Reworking a nanobody against a phosphopantetheine-binding protein

A tyrosine is the landmark of this site. It rises from a helix among small alanines, offering a broad aromatic face and a polar hydroxyl on an otherwise mostly greasy surface. Near it lie a short loop containing glycine and methionine and the protein's C-terminal tail, which carries two glutamates. The target is a phosphopantetheine-binding protein from the Terrabacteria group, and the binder is a nanobody. Structures and outcomes alike are computed: the effect of each mutation is inferred from how a structure prediction model rates the interface, and nothing here is measured.

Target sequence: MNIPANTDAVRAYERLLVGLARAAGRQEQDRVLIETPLRDLGFESVSLVALYGAVERALGMEWSETVPQEALRSIAAMAVYLAETEGMPS

Starting nanobody: QVQLVESGGGLVQAGGSLRLSCTASGRTSGNYLTAWFRQAPGKERDRVSAINYKGLITWYHDSVKGRFTISRDNAKNTVYLQMNSLKPEDTAVYYCAARRGFNIFNPEPYDYWGQGTQVTVSS

Backbone model:
Amino acid sequence: MNIPANTDAVRAYERLLVGLARAAGRQEQDRVLIETPLRDLGFESVSLVALYGAVERALGMEWSETVPQEALRSIAAMAVYLAETEGMPS
Amino acid sequence: QVQLVESGGGLVQAGGSLRLSCTASGRTSGNYLTAWFRQAPGKERDRVSAINYKGLITWYHDSVKGRFTISRDNAKNTVYLQMNSLKPEDTAVYYCAARRGFNIFNPEPYDYWGQGTQVTVSS
Repeated sequence: MNIPANTDAVRAYERLLVGLARAAGRQEQDRVLIETPLRDLGFESVSLVALYGAVERALGMEWSETVPQEALRSIAAMAVYLAETEGMPS
Repeated sequence: QVQLVESGGGLVQAGGSLRLSCTASGRTSGNYLTAWFRQAPGKERDRVSAINYKGLITWYHDSVKGRFTISRDNAKNTVYLQMNSLKPEDTAVYYCAARRGFNIFNPEPYDYWGQGTQVTVSS
């Protein structure tokens, strides 16, 4: 039986993503709901692109052309994807 | 084509502190992860701590959490390991290592290694 290995990784990426999301659009919220779809937190096309770029800069990575849309839906989904993936050169 | 040099090791009494430095030279323009490993005689080499390229994400082995702090100063191409509350079981040769990538939690092998610096913690 395999136990999910990367709880520490997921939580580290969640903390990073919360900080980036606050900087990009929701700075004054007492907390960012990590399971809530980003569009329901007030992100739209321009601010989503800005958030994805901020992640790339903070991590020194590039998003894969094949990243699943569900991985980009929420902070929690993005954190799981990042914890399970190694950044790819373009 | 990246060279890593550790410094800051030495002899210290239990409860004491040391700060290790790992300075990179050569082709350092890439996005490098850096980790500290240690190896005591007769033991396997274990990863102690790791830090991503920007210094924003860190990892610590459970045996050092709360006592060791990893940090980096990219202007100096240097990664530090602040070791507080040292114990005799921390005695080992400490190595810094680097590889390209962003995910410090991925167990992939590191490509570049320093020569190591001895840390000895006496009772």

Residues are numbered sequentially along each chain, not by an antibody scheme. The tyrosine is Y13 of the target. The nanobody reaches it mainly through CDR3, while CDR1 and CDR2 lean on the target's loop around A58 and G60. Each mutant is built on the parent, the best design so far, which at first is the starting nanobody.

The first mutant is G101S+F102L, both in CDR3. In the parent, G101 only grazes the target's E86, while F102 sits against Y13, L59, M61, L82, T85 and G87. Effect of G101S+F102L on target engagement: predicted to be greatly reduced relative to the parent, which stays. The model finds no placement it trusts. Leucine lacks the flat aromatic ring that covers this patch, a likely factor, though the serine may contribute.

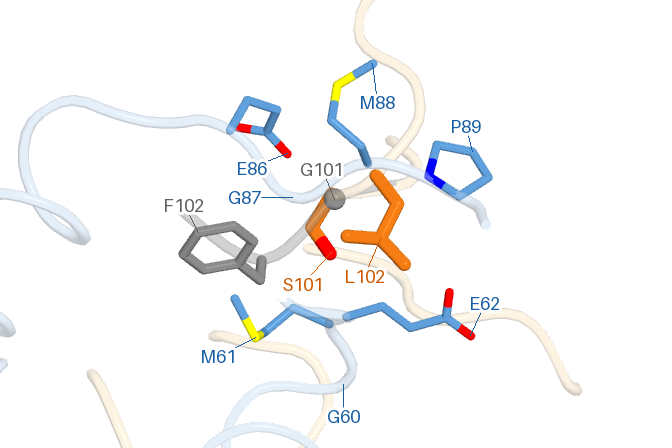
G101S+F102L laid onto the earlier design's pose, with the old side chains gray, the new ones orange and target residues including M61, E86 and G87 blue. Only one of the repeated predictions is pictured each time, with dashes for its possible hydrogen bonds; the discussion ignores those that don't recur across predictions.

The next mutant, F102L+F105L, trims two CDR3 aromatics. F102 covers the patch just described; F105 lies along the target's helix, against D8, A9, A12 and Y13. Set against the parent, F102L+F105L is predicted to be far worse, and the parent is kept. No reliable pose emerges. Losing two rings at once plausibly costs much of the greasy contact, but the pair cannot be divided.

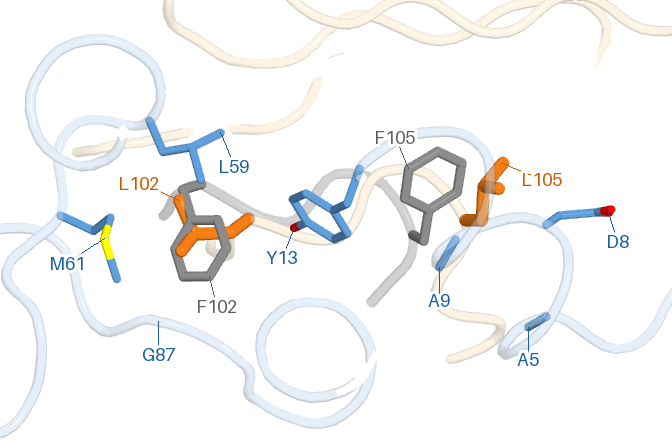
F102L+F105L beside target residues A9, Y13, L59 and M61.

N31F+F102Y+F105R touches two loops. N31, in CDR1, packs on the target's G60 and its side chain hydrogen-bonds to that residue's backbone; F102 and F105 are as before. Predicted binding by this mutant trails that of the parent by a wide margin, so the parent is unchanged. The docked arrangement is lost. Arginine brings charge to a spot lined by alanines, a plausible burden, but the three mutations are not separated.

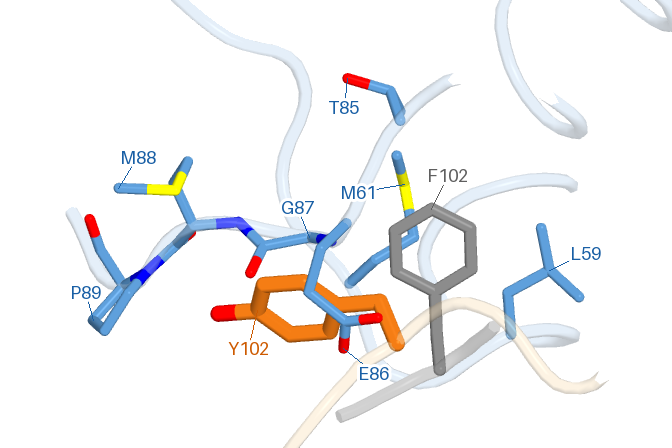
F102Y laid onto the earlier design's pose, near target residues L59, M61, T85 and G87.

R99V is a single mutation in CDR3. R99 forms a salt bridge with the target's E86. Following R99V, binding to the target is predicted to be greatly reduced, and the parent remains. The model no longer settles on a pose. Valine has no charge with which to answer the glutamate, which probably matters here.

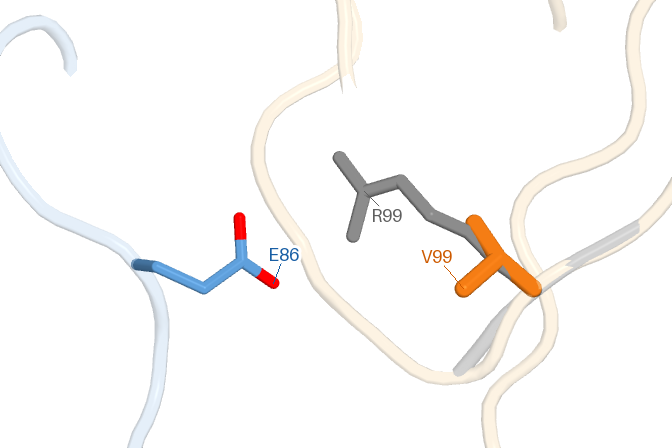
R99V laid onto the earlier design's pose, facing the target's E86.

F105L tests one of the earlier mutations alone. The phenylalanine rests on D8, A9, A12 and Y13 of the target. Should F105L be adopted, the model expects the target to be held far more weakly; the parent stands. Confidence in the pose vanishes. Leucine is still greasy, so the likely loss is the ring's broad, flat surface.

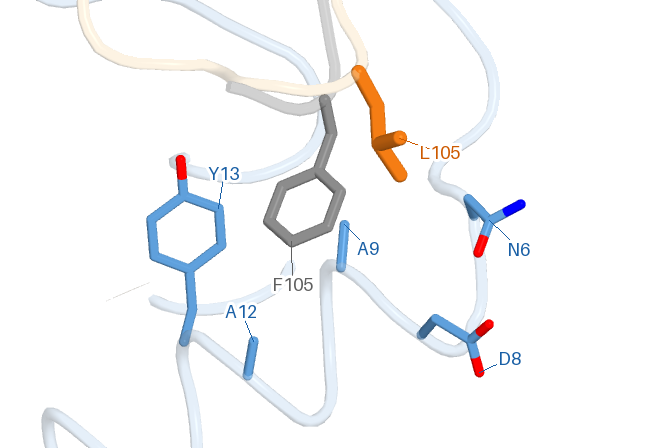
F105L against the target helix, with D8, A9, A12 and Y13 drawn.

R99K+F105W keeps the character of both residues: lysine retains the positive charge that R99 offers E86, and tryptophan retains an aromatic face where F105 meets the helix. Effect of R99K+F105W on target engagement: predicted to be reduced relative to the parent, which is retained. Again the pose is uncertain. Tryptophan may be too large for the space F105 fills, but the lysine could equally be responsible.

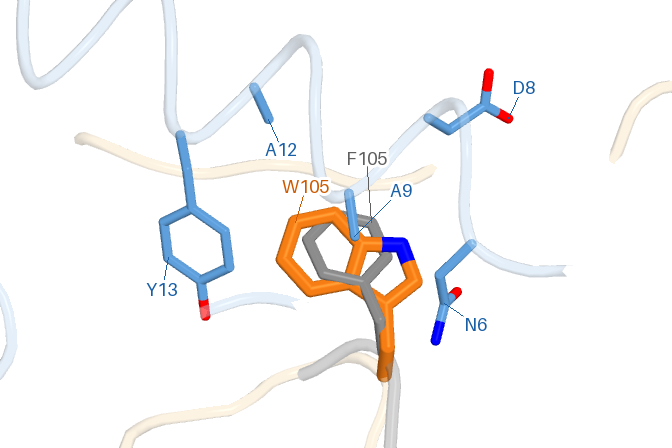
F105W beside target residues D8, A9, A12 and Y13.

I57L+E108V pairs a CDR2 mutation with one in CDR3. I57 packs on the target's Y13; E108 has no steady contact. Set against the parent, I57L+E108V is predicted to be better, and both mutations carry forward. L57 now reaches L16 and L59 as well as Y13, and V108 grazes E86. Removing a negative charge near that glutamate may also help, but the two contributions are not isolated.

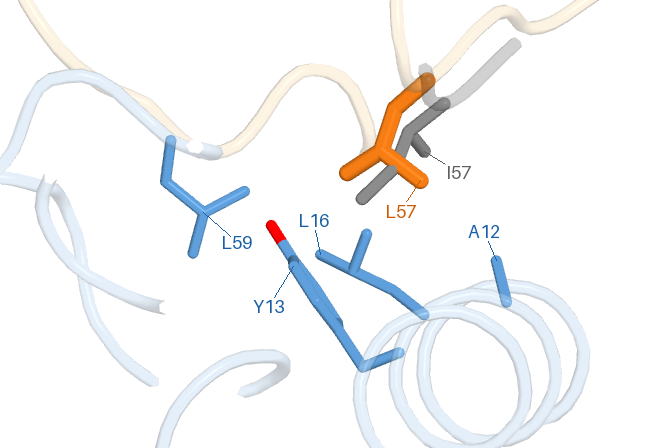
I57L beside target residues A12, Y13, L16 and L59.

K54V+G101L+N106I introduces three greasy side chains. K54, in CDR2, packs on the target's A58; in CDR3, G101 brushes E86 and N106 packs on it. Predicted binding by this mutant falls far behind that of the parent, which is kept. No dependable pose remains. Isoleucine offers nothing polar to the charged E86, one possible reason among three mutations.

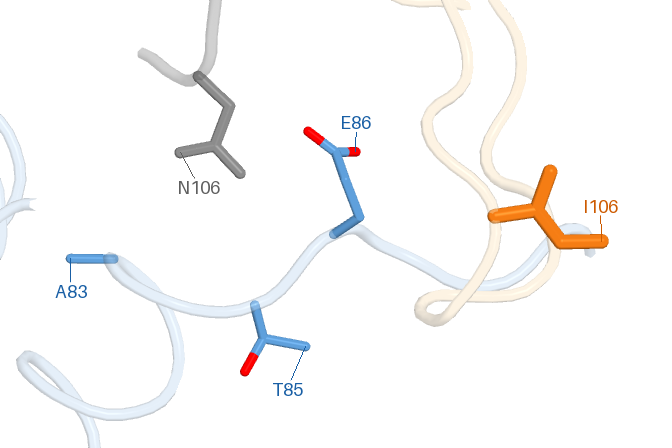
N106I laid onto the earlier design's pose, near target residues A83, T85 and E86.

F102L+N103L+F105Y alters three CDR3 contacts. F102 and F105 flank N103, whose side chain hydrogen-bonds to Y13 and to the backbone of L82, A83 and T85. Following F102L+N103L+F105Y, binding to the target is predicted to be greatly reduced, and the parent stays. The pose is lost. Leucine cannot form N103's hydrogen bonds, a likely cost, although the neighboring mutations share the blame.

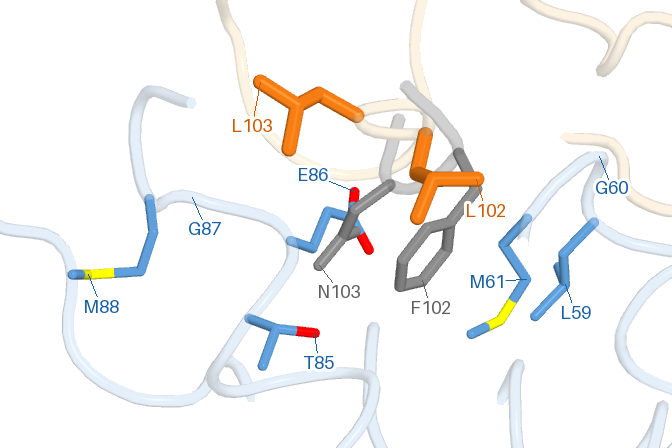
F102L+N103L near target residues L59, M61, T85 and G87.

I104S replaces a CDR3 residue that only skims the target's Y13. Should I104S be adopted, the target is expected to be held far more weakly, and the parent is unchanged. The model gives no trustworthy pose. So slight a contact does not explain so large a drop; I104 may instead help shape the loop.

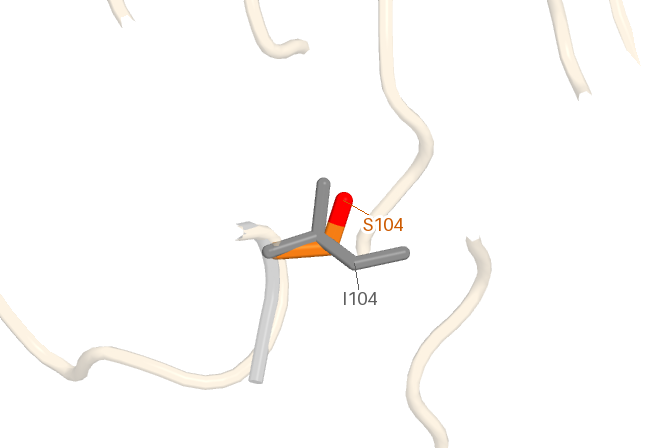
I104S, with no target residue close enough to be drawn.

N106S shortens a CDR3 side chain that packs on the target's E86. Effect of N106S on target engagement: predicted to be improved relative to the parent, so S106 is carried forward. The serine hydrogen-bonds to both the side chain and the backbone of E86. Nearby, R99 trades its salt bridge for a hydrogen bond to E86's backbone, and the backbone of F102 pairs with that of G87. A small polar group seems to suit this spot.

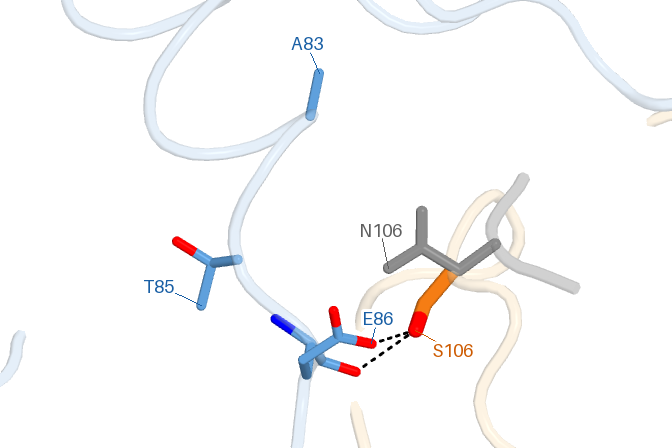
N106S beside target residues A83, T85 and E86.

F102R puts a charge where the parent's phenylalanine packs on L59, M61, L82, T85 and G87. Set against the parent, F102R is predicted to be far worse and is not kept. This time there are contacts to inspect: R102 gains a salt bridge with E86 but keeps only M61 from the greasy patch. The pose shifts, and the binder's D62 comes near the target's D8, like charge facing like. One salt bridge apparently does not repay the lost packing.

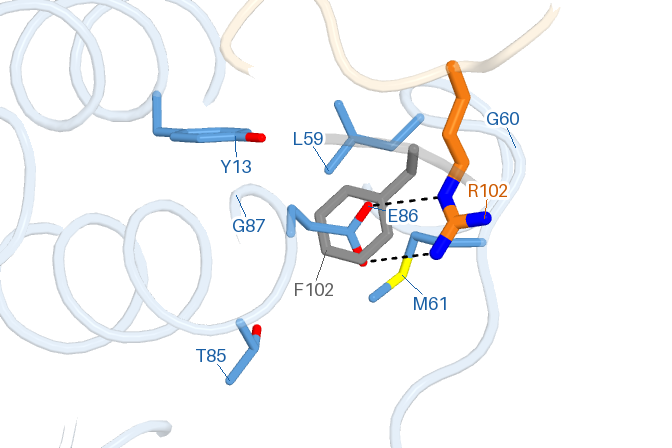
F102R among target residues L59, M61, T85, E86 and G87.

F105V+P107K shrinks the side chain packed on A9, A12 and Y13 and adds a charge at P107, which grazes the target's E86. Predicted binding by this mutant trails far behind that of the parent, which remains. No firm pose is found. Valine is small and has no ring, so it probably covers the helix poorly; lysine's part is unknown.

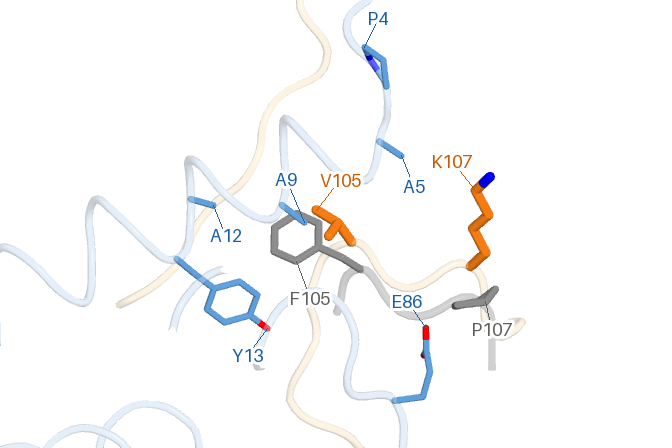
F105V+P107K near target residues A9, A12, Y13 and E86.

L57F enlarges the CDR2 residue that packs on A12 and Y13. Following L57F, binding to the target is predicted to be reduced, and leucine is retained. F57 keeps those contacts and adds L59, yet the backbone pairing between F102 and G87 disappears. The added bulk may disturb the fit elsewhere.

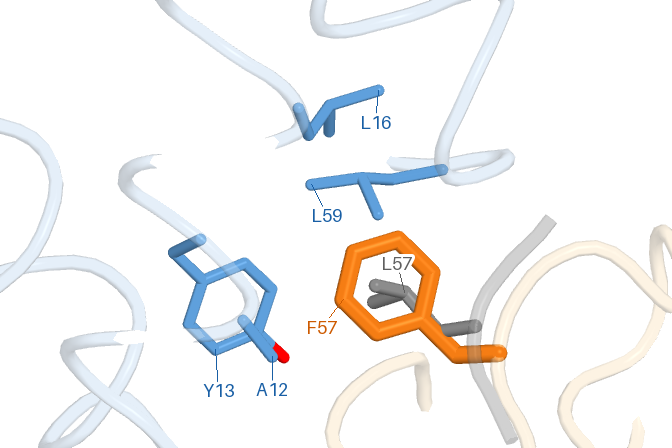
L57F beside target residues A12, Y13, L16 and L59.

G101L+P107T alters two CDR3 residues with only marginal contacts, G101 with the target's G87 and P107 with E86. Should G101L+P107T be adopted, the target is expected to be held far more weakly; the parent stays. The pose cannot be trusted. The contacts explain little, though a side chain at G101 may crowd the loop.

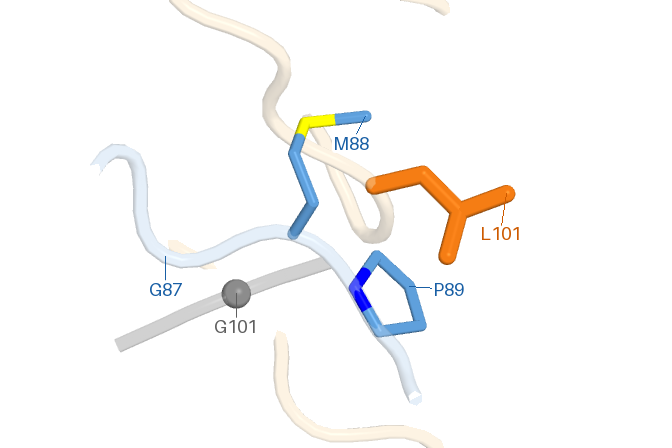
G101L laid onto the earlier design's pose, near target residues G87, M88 and P89.

N31K+F102W joins CDR1 and CDR3. N31 contacts G60 by packing and a hydrogen bond, and F102 covers the greasy patch. Effect of N31K+F102W on target engagement: predicted to be improved relative to the parent, so both mutations carry forward. K31 has no steady contact, and R99 and S106 each lose a hydrogen bond to E86. W102, however, regains Y13 while keeping the rest of the patch and the backbone pairing with G87. The larger aromatic surface is the likelier benefit, though not an isolated one.

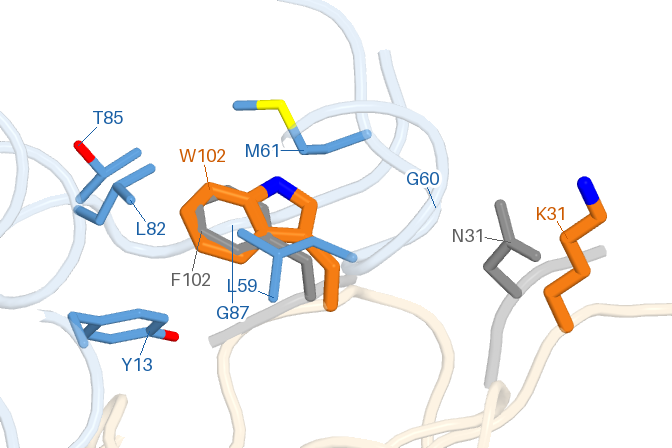
N31K+F102W near target residues Y13, L59, G60, M61 and G87.

L33V+K54N+R100E spans all three CDRs. L33 has no steady target contact, K54 grazes R57 and A58, and R100 packs on P89. Set against the parent, L33V+K54N+R100E is predicted to be better, and all three mutations are kept. N54 hydrogen-bonds to the backbone of A58, and E100 still packs on P89. Y53 gains a hydrogen bond to R57's backbone and packing on L59, while K31 now packs on G60. N103 loses its bond to A83. Asparagine's short polar side chain suits an exposed backbone, but the gain belongs to the trio.

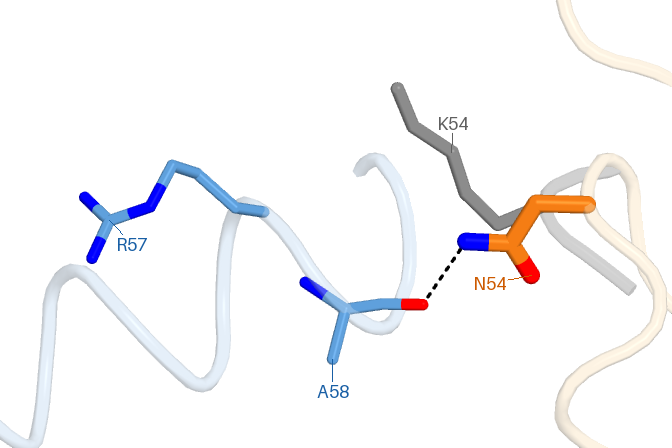
K54N beside target residues R57 and A58.

This last mutant is the best design overall, predicted to be far better than the starting nanobody.

Best design: QVQLVESGGGLVQAGGSLRLSCTASGRTSGKYVTAWFRQAPGKERDRVSAINYNGLLTWYHDSVKGRFTISRDNAKNTVYLQMNSLKPEDTAVYYCAAREGWNIFSPVPYDYWGQGTQVTVSS

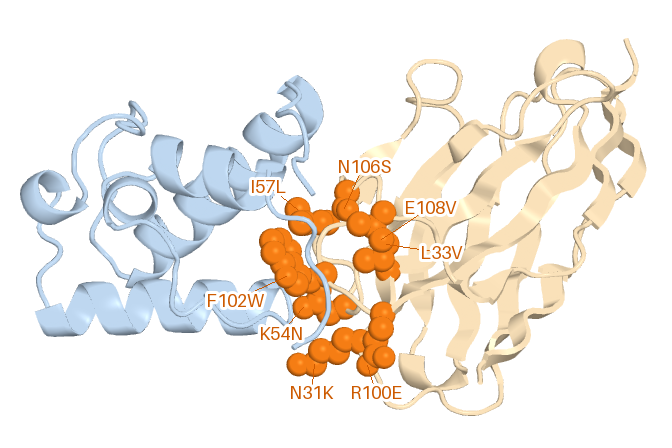
The whole final complex, with the target pale blue, the binder pale orange and the side chains that differ from the start shown as orange spheres.

What, then, does this target want from a binder? The predictions favor a CDR3 that carries most of the interface. Position 102 needs a large aromatic to cover Y13, L59, M61 and L82: tryptophan appears in the best design, arginine alone fares far worse, and leucine and tyrosine fail only in combinations. Position 105 favors phenylalanine against the alanines and Y13; leucine alone is far worse, and no other replacement tried there helps, though each of those came with other mutations. N103 is worth keeping for its hydrogen bonds, with the caution that it was changed only in company.

Beside E86, the predictions favor a small polar side chain at 106, where serine alone brings a gain. R99 matters in the starting design, but its contact with E86 is gone from the best one, so its later value is open. In CDR2, leucine at 57 looks preferable to phenylalanine, and asparagine at 54 can reach the backbone of A58.

The things to avoid are a charge in place of the aromatic at 102, a smaller side chain at 105, and polar replacement of I104, even though it scarcely meets the target. Changes at G101 and P107 never accompany a gain, but neither was tested alone. The binder's D62 still sits near the target's D8 in the best design, an unfavorable pairing of like charges that remains unexplored.